# Substitutions in a minibinder against fatty acid-binding protein homolog 4

The surface this binder covers on fatty acid-binding protein homolog 4, from Rhabditidae, spans a helical patch rich in aromatic and aliphatic side chains, plus neighboring loops and strands that carry both kinds of charge. The binder has 67 residues and three helices. All structures here are models, so every effect on binding is a prediction rather than a measurement.

Target sequence: MSVPDKFFGRYQLDKSENFDEFLSSKGVNWFVRQMIKLAGLTKIISQNQEAGKYNMENLTSKKNTNYQAWELGKKFEAPGLDGNQHEITFDFKDEILSEHHIRLNEPETSAETYFYTIDDQNQLVMRMENNGIVCRRWFKRVEQK

Starting binder: QSLEEEIDEFLMEIYDNIAKLAEAGKTDPKARKILKRAIQYAKMFKREGPPAVEKYMKLAERYFRFL

Co-folded model of the target and the binder:
């Protein structure tokens, strides 16, 4: 199984649906939600130099993550955007790239999975769910150098 | 960028949204409640300065995992 080429690119956050509601469902108070929504966000997905391996970068106004040389279905440890150590697994099934995280300081209760698709406009669409709330975030493709 | 400049930029973004909330609040009680809270926080930040902003930025960073 491989990540399709259409996923590779540099993507800048454009719009969101139910992100405030999703954060509220996670217990994030109103003011902190406003500050989170102000964060700039660029995601970069690329193929590694080594076949069958991939890279994912998240660039924000405060913190960046850079996950290099991961393989589908193989877990690795790295810091998340929250500064905690995570166990991370990427997988691909049915046109969906999934990113599963367990925070190692709270392993029994911290599982989160983010789902990515490419839509008909070649945008990267990130989906998160909690308590019946479905959040979607659209990222527009921007030029790579 | 100085911390004072970061506070000013943050406050400007809140104020840019206040007009939108005030217009919505004419017909939407939820928007009106949000507006009232936004004004309260803006007054707090103006009164307390950089330490308050830093505190809330640190709290926000804990939830950046959802970006």
């Amino acid at each position: 199984m491989s990540v399709p080429d259409k996923f590779f690119g540099r993507y800048q956050l454009d719009k969101s649906e139910n992100f405030d509601e999703f954060l509220s469902s996670k217990g994030v108070n109103w003011f902190v939600r406003q500050m989170i929504k102000l964060a700039g966000l660029t995601k970069i997905i690329s193929q590694n130099q080594e076949a069958g391996k991939y890279n994912m970068e998240n660039l924000t106004s405060k913190k960046n993550t850079n996950y290099q040389a991961w393989e589908l279905g193989k877990k690795f440890e790295a810091p998340g955007l929250d500064g905690n150590q995570h166990e991370i697994t990427f997988d691909f099934k049915d046109e969906i790239l999934s990113e599963h995280h367990i925070r190692l300081n709270e392993p029994e209760t911290s599982a989160e999975t983010y789902f990515y698709t490419i839509d008909d406009q070649n945008q990267l669409v990130m989906r998160m769910e909690n308590n019946g709330i479905v959040c979607r975030r659209w990222f527009k493709r921007v030029e790579q150098k | 960028q100085s911390l004072e400049e970061e506070i000013d930029e943050f406050l400007m973004e809140i104020y840019d949204n206040i007009a939108k909330l005030a217009e919505a609040g004419k017909t939407d009680p939820k928007a009106r409640k949000i507006l009232k809270r936004a004004i309260q926080y803006a007054k707090m930040f103006k009164r307390e300065g950089p330490p308050a902003v830093e505190k809330y930025m640190k709290l926000a960073e804990r939830y950046f995992r959802f970006l």

Each design makes one substitution in the template, meaning the best binder so far. The first template is the starting sequence, which cannot be placed reliably on the target.

## Binder helices 1 and 2

The F45->M variant, changed in helix 2, is predicted to bind about as strongly as the template. Neither the aromatic ring nor the flexible methionine gives a dependable binding mode, so there are no contacts to compare. F45 stays.

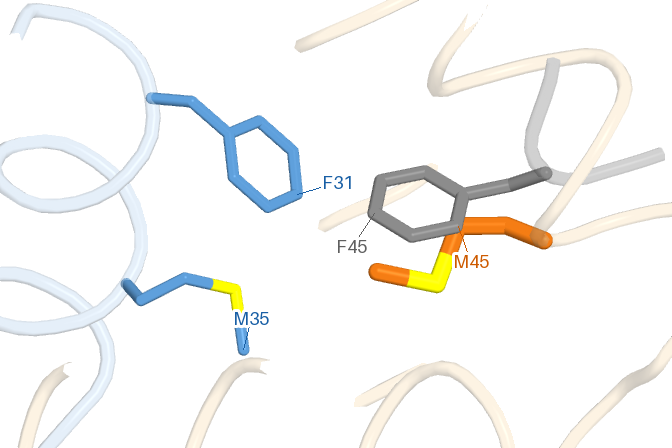
Binder F45->M near target F31 and M35, with the old side chain gray, the new one orange and target residues blue. In every panel, a dashed line is a polar contact in that particular model; the description keeps to bonds found in a majority of the models.

Predicted binding after I14->F in helix 1 is greatly improved. The binder now takes a defined position, with F14 against target F31. The larger, flat ring plausibly gives that target phenylalanine a better packing surface than isoleucine does. This design becomes the template.

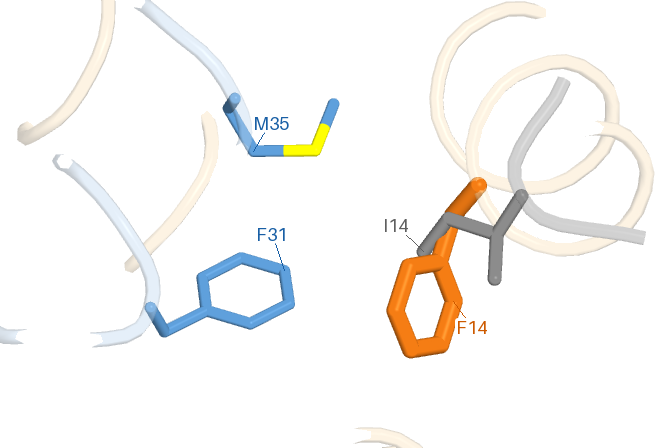
Binder I14->F with target F31 and M35.

## Helix 3 and the charged loops

The E61->G variant's computed affinity drops sharply. Binder E61 forms a salt bridge with target K63, whereas the glycine variant has no reliable placement. The lost charge need not be the cause, since glycine also tends to destabilize helices.

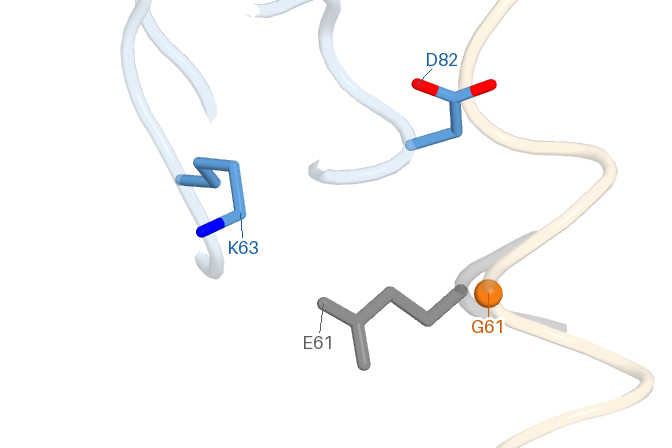
Binder E61->G with target K63 and D82.

With R62->N in place, modeled binding falls steeply. Binder R62 pairs with target E106, despite lying near the like charge of target R103. With asparagine, the binding mode becomes uncertain, probably because a short, neutral side chain cannot replace that salt bridge.

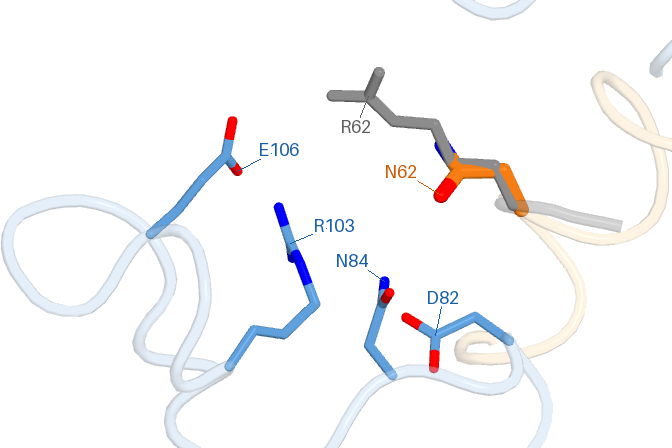
Binder R62->N with target D82, R103 and E106.

## The target's helical patch and its surroundings

If A60->Y is tested, it is expected to come out far ahead of the template. In helix 3, alanine only grazes target V32 and I36, while tyrosine lies against target M35 and I36, apparently filling vacant space.

The surrounding interface shifts too. Binder F14 and N17 gain target M35, and binder L21 gains target L38. Binder F10 leaves target F31 and M35, and binder Y41 leaves target W30. Y60 is carried forward.

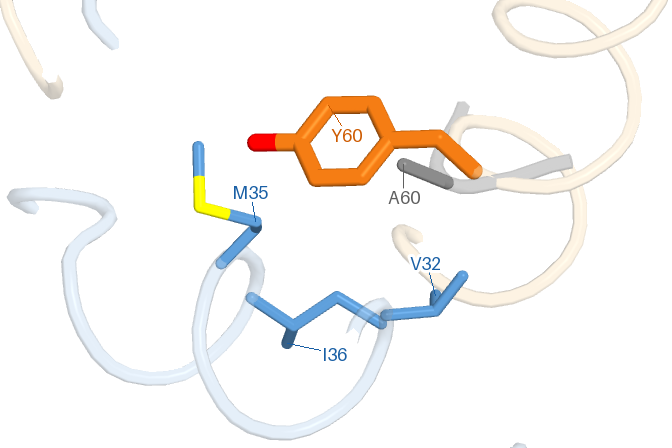
Binder A60->Y with target V32, M35 and I36.

Engineering F64->Y into helix 3 gives the target an essentially unchanged partner, by prediction. Phenylalanine contacts target L81. Tyrosine adds target A39, T60 and K62, including a hydrogen bond to T60. Elsewhere, binder Y63 loses target I36, binder R65 loses its backbone hydrogen bond to target Y114, and binder L67 switches its own from target K43 to R137. Gains and losses may cancel, and F64 stays.

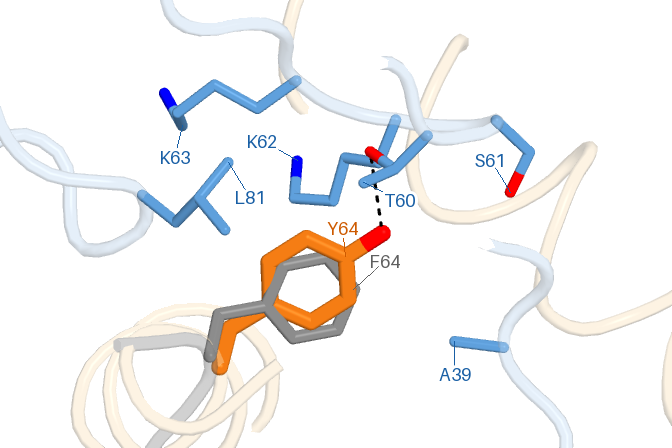
Binder F64->Y with target A39, T60, K62 and L81.

The R65->A variant is predicted to bind less strongly. Near the end of helix 3, arginine rests against target D82, R103 and E112, forming a salt bridge with E112. Alanine keeps only the D82 contact and the backbone hydrogen bond to target Y114, and binder F66 and L67 also shift their contacts. Arginine's reach and charge pairing seem to outweigh any repulsion from target R103.

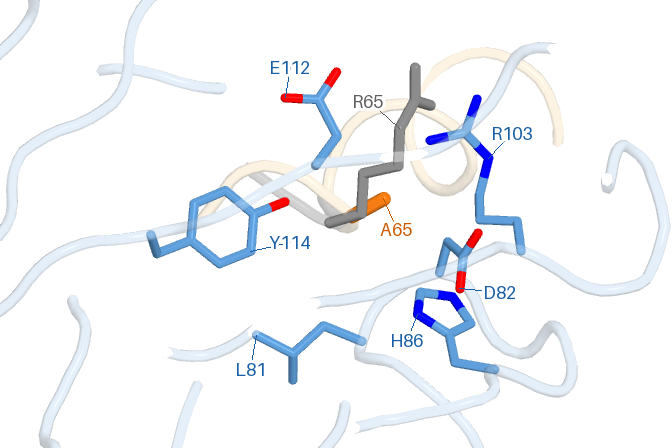
Binder R65->A with target D82, R103, E112 and Y114.

Computed binding after Y41->I in helix 2 is about the same. Both side chains touch target F31, suggesting that a branched hydrophobic group serves as well as a ring here. The template keeps Y41.

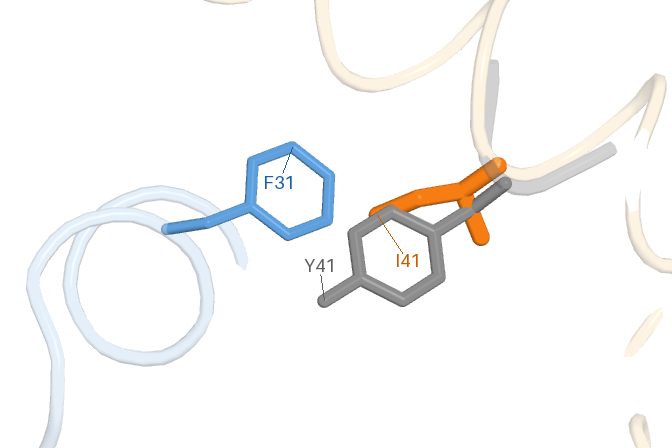
Binder Y41->I with target F31.

The L59->K variant's predicted affinity decreases. This helix 3 leucine sits against target V32, whereas lysine merely brushes target N29. A new contact between binder E13 and target K62 does not make up the difference. One possible cost is bringing a charge to the edge of a hydrophobic patch.

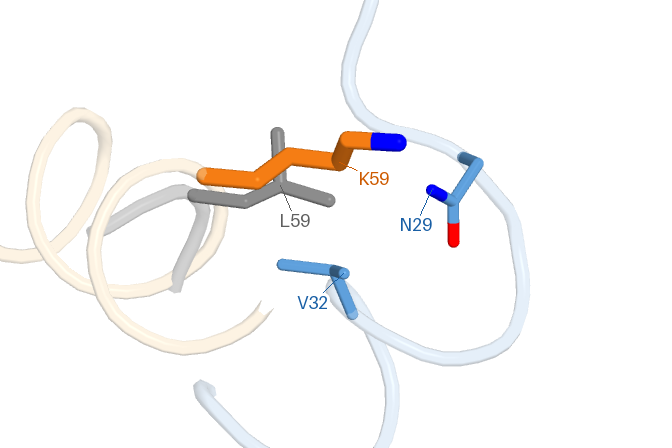
Binder L59->K with target N29 and V32.

With L59->A in place, modeled binding stays roughly level. Alanine gives up target V32 and makes no consistent contact of its own. That packing therefore looks dispensable, and the previous penalty more likely comes from lysine itself. L59 stays.

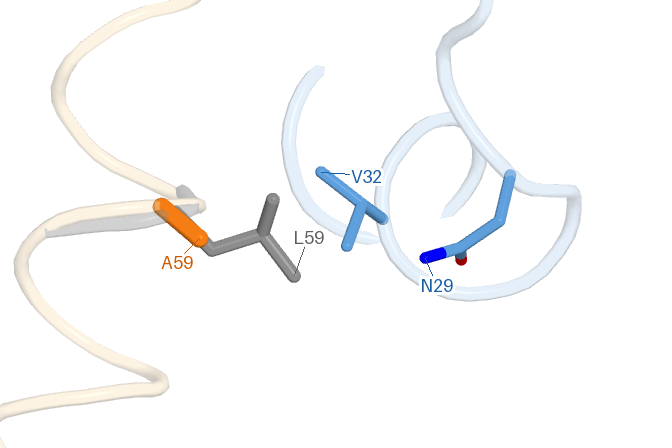
Binder L59->A with target N29 and V32.

In a test, R65->N is expected to trail the template. Asparagine hydrogen-bonds to target D82 and to the backbone of target L81 and D82, but loses the salt bridge with target E112. Alanine loses it too, which suggests that local hydrogen bonds are a poor replacement for this charge pair.

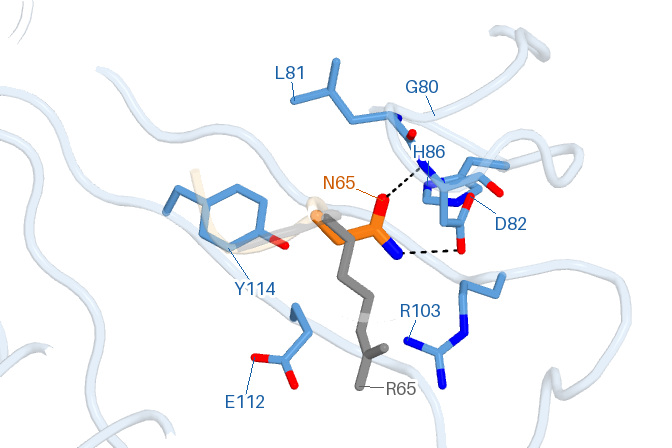
Binder R65->N with target L81, D82 and E112.

Building A38->M into helix 2 is predicted to give the target a tighter partner. Alanine reaches only target F31, while methionine extends across target W30, F31, Q34 and M35. Its flexible, nonpolar chain probably molds to this uneven surface.

Binder F10 regains target F31 and M35, and binder Y41 regains target W30. Binder K33, R37 and Y56 lose target W30, F31 and V32, respectively. M38 joins F14 and Y60 in the template.

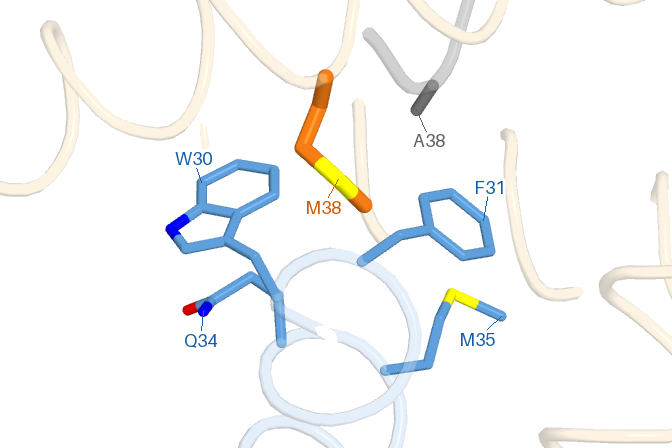
Binder A38->M with target W30, F31, Q34 and M35.

## The C-terminal turns of helix 3

The E61->R variant is predicted to bind much less strongly. In this template, glutamate only skims target K62 and D82. Arginine puts a positive charge beside that lysine, so repulsion is a likely cause, even though binder R65 gains a backbone hydrogen bond to target Y114.

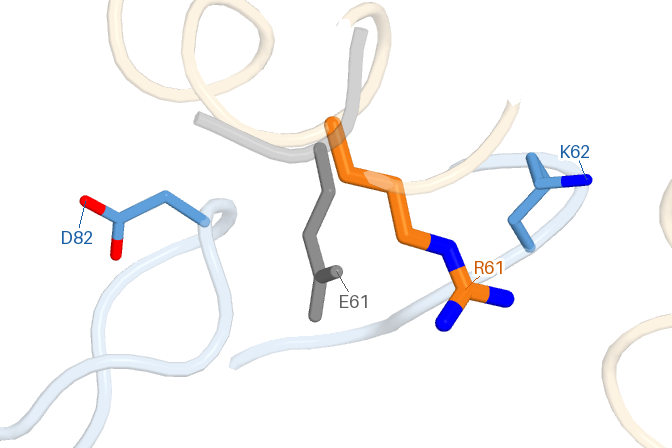
Binder E61->R with target K62 and D82.

Modeled binding after F66->W is reduced. Phenylalanine nestles among target F22, L23, K26 and E112. Tryptophan keeps these, adds target V28, Y114 and M128, and hydrogen-bonds to E112. However, the salt bridges from binder R62 to target E106 and from binder R65 to target E112 disappear, with R65 pairing with target D82 instead. Binder M38 also loses target M35. The bigger ring seems to gain its contacts at the expense of more useful ones.

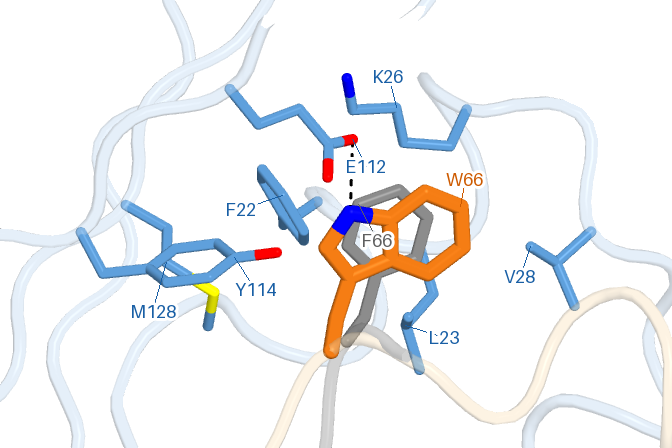
Binder F66->W with target F22, L23, K26, E112 and Y114.

## Around target F31, L38 and K62

The L21->E variant's computed affinity decreases greatly. Leucine in helix 1 packs against target L38, which glutamate hardly reaches. Binder F10 and F14 both lose target M35, and F10 loses target F31, while binder K33, R37 and L59 pick up contacts. Putting a charge into this leucine pairing may loosen helix 1 from the target.

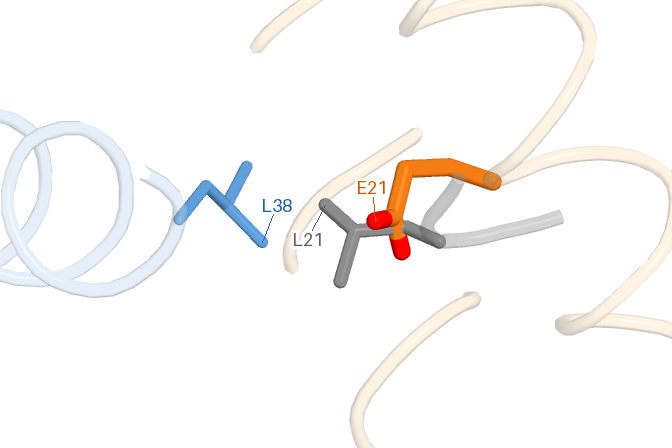
Binder L21->E with target L38.

With Y56->F in helix 3, predicted binding falls a long way. Both rings contact target F31, so the local contacts do not explain the value of the hydroxyl. The losses lie elsewhere: binder M38, Y60 and F64 part from target M35, K62 and A39, respectively.

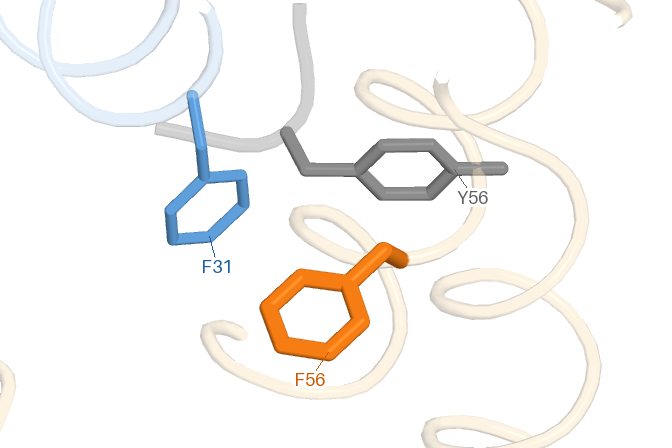
Binder Y56->F with target F31.

If E61->N is tested, it is expected to come out about level with the template. Asparagine replaces glutamate's glancing contacts with a hydrogen bond to target K62. A negative charge thus appears optional here, at least in this template. E61 stays.

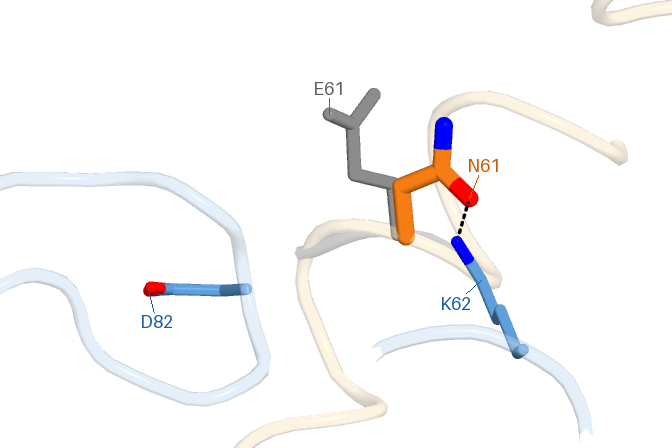
Binder E61->N with target K62 and D82.

Engineering Y60->L into the binder makes it a far looser partner in the models. Tyrosine spans target V32, M35, I36 and K62, but leucine holds only V32 and M35. Binder F10 and F14 also come off target F31, and F10 off target M35, as binder K33, R37 and L59 gain contacts. Hydrophobicity alone seems insufficient without tyrosine's reach.

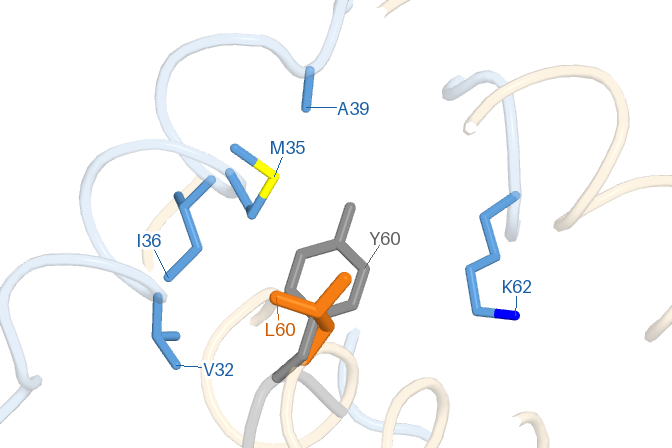
Binder Y60->L with target V32, M35, I36 and K62.

The F45->A variant is predicted to bind far more weakly. Binder F45 lies against target F31, and cutting it back to a methyl group leaves no trustworthy binding mode. The ring may support both that contact and the binder's own packing. The neutral result for methionine comes from a template that already lacks a defined placement, so it says little about tolerance here.

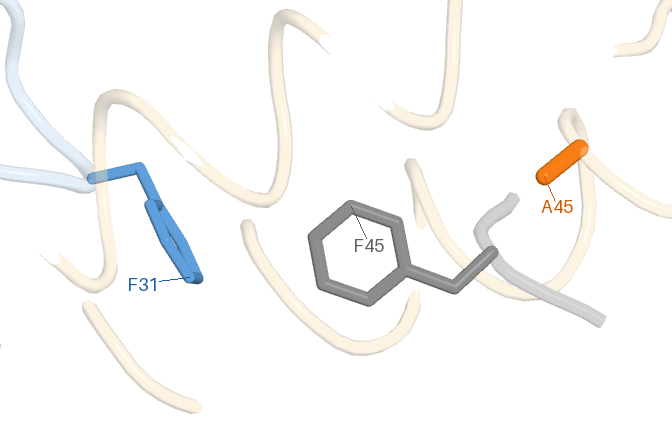
Binder F45->A with target F31.

## The whole interface

The best design combines I14->F, A38->M and A60->Y. Its interface is modeled with confidence, and its predicted binding is far better than that of the starting sequence.

Best binder: QSLEEEIDEFLMEFYDNIAKLAEAGKTDPKARKILKRMIQYAKMFKREGPPAVEKYMKLYERYFRFL

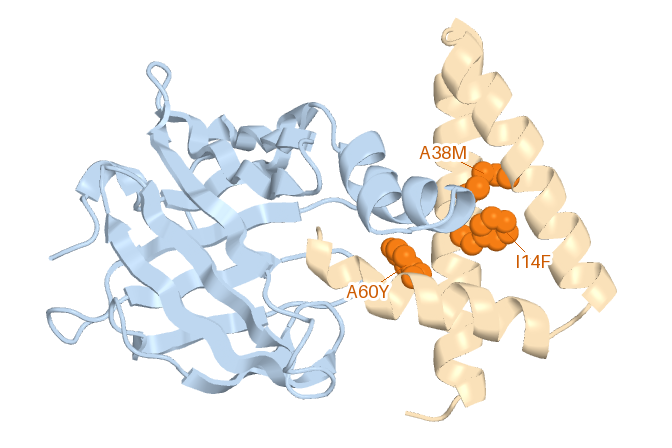
The whole complex, with the target pale blue, the binder pale orange and the substituted binder side chains F14, M38 and Y60 as orange spheres.

The predictions favor a broad nonpolar surface around target W30, F31, M35 and I36. On the binder, that means aromatic rings at 14 and 45, a long, flexible hydrophobe at 38, and tyrosine at both 56 and 60, with leucine at 21 to meet target L38. At the end of helix 3, they favor arginines at 62 and 65 to reach target E106 and E112, and phenylalanine over tryptophan at 66.

The models leave room for isoleucine at binder position 41, alanine at 59, asparagine at 61 or tyrosine at 64, each tried singly. They disfavor shortening the main packing residues or either arginine, removing the hydroxyl at 56, and placing glutamate at 21, lysine at 59, or glycine or arginine at 61.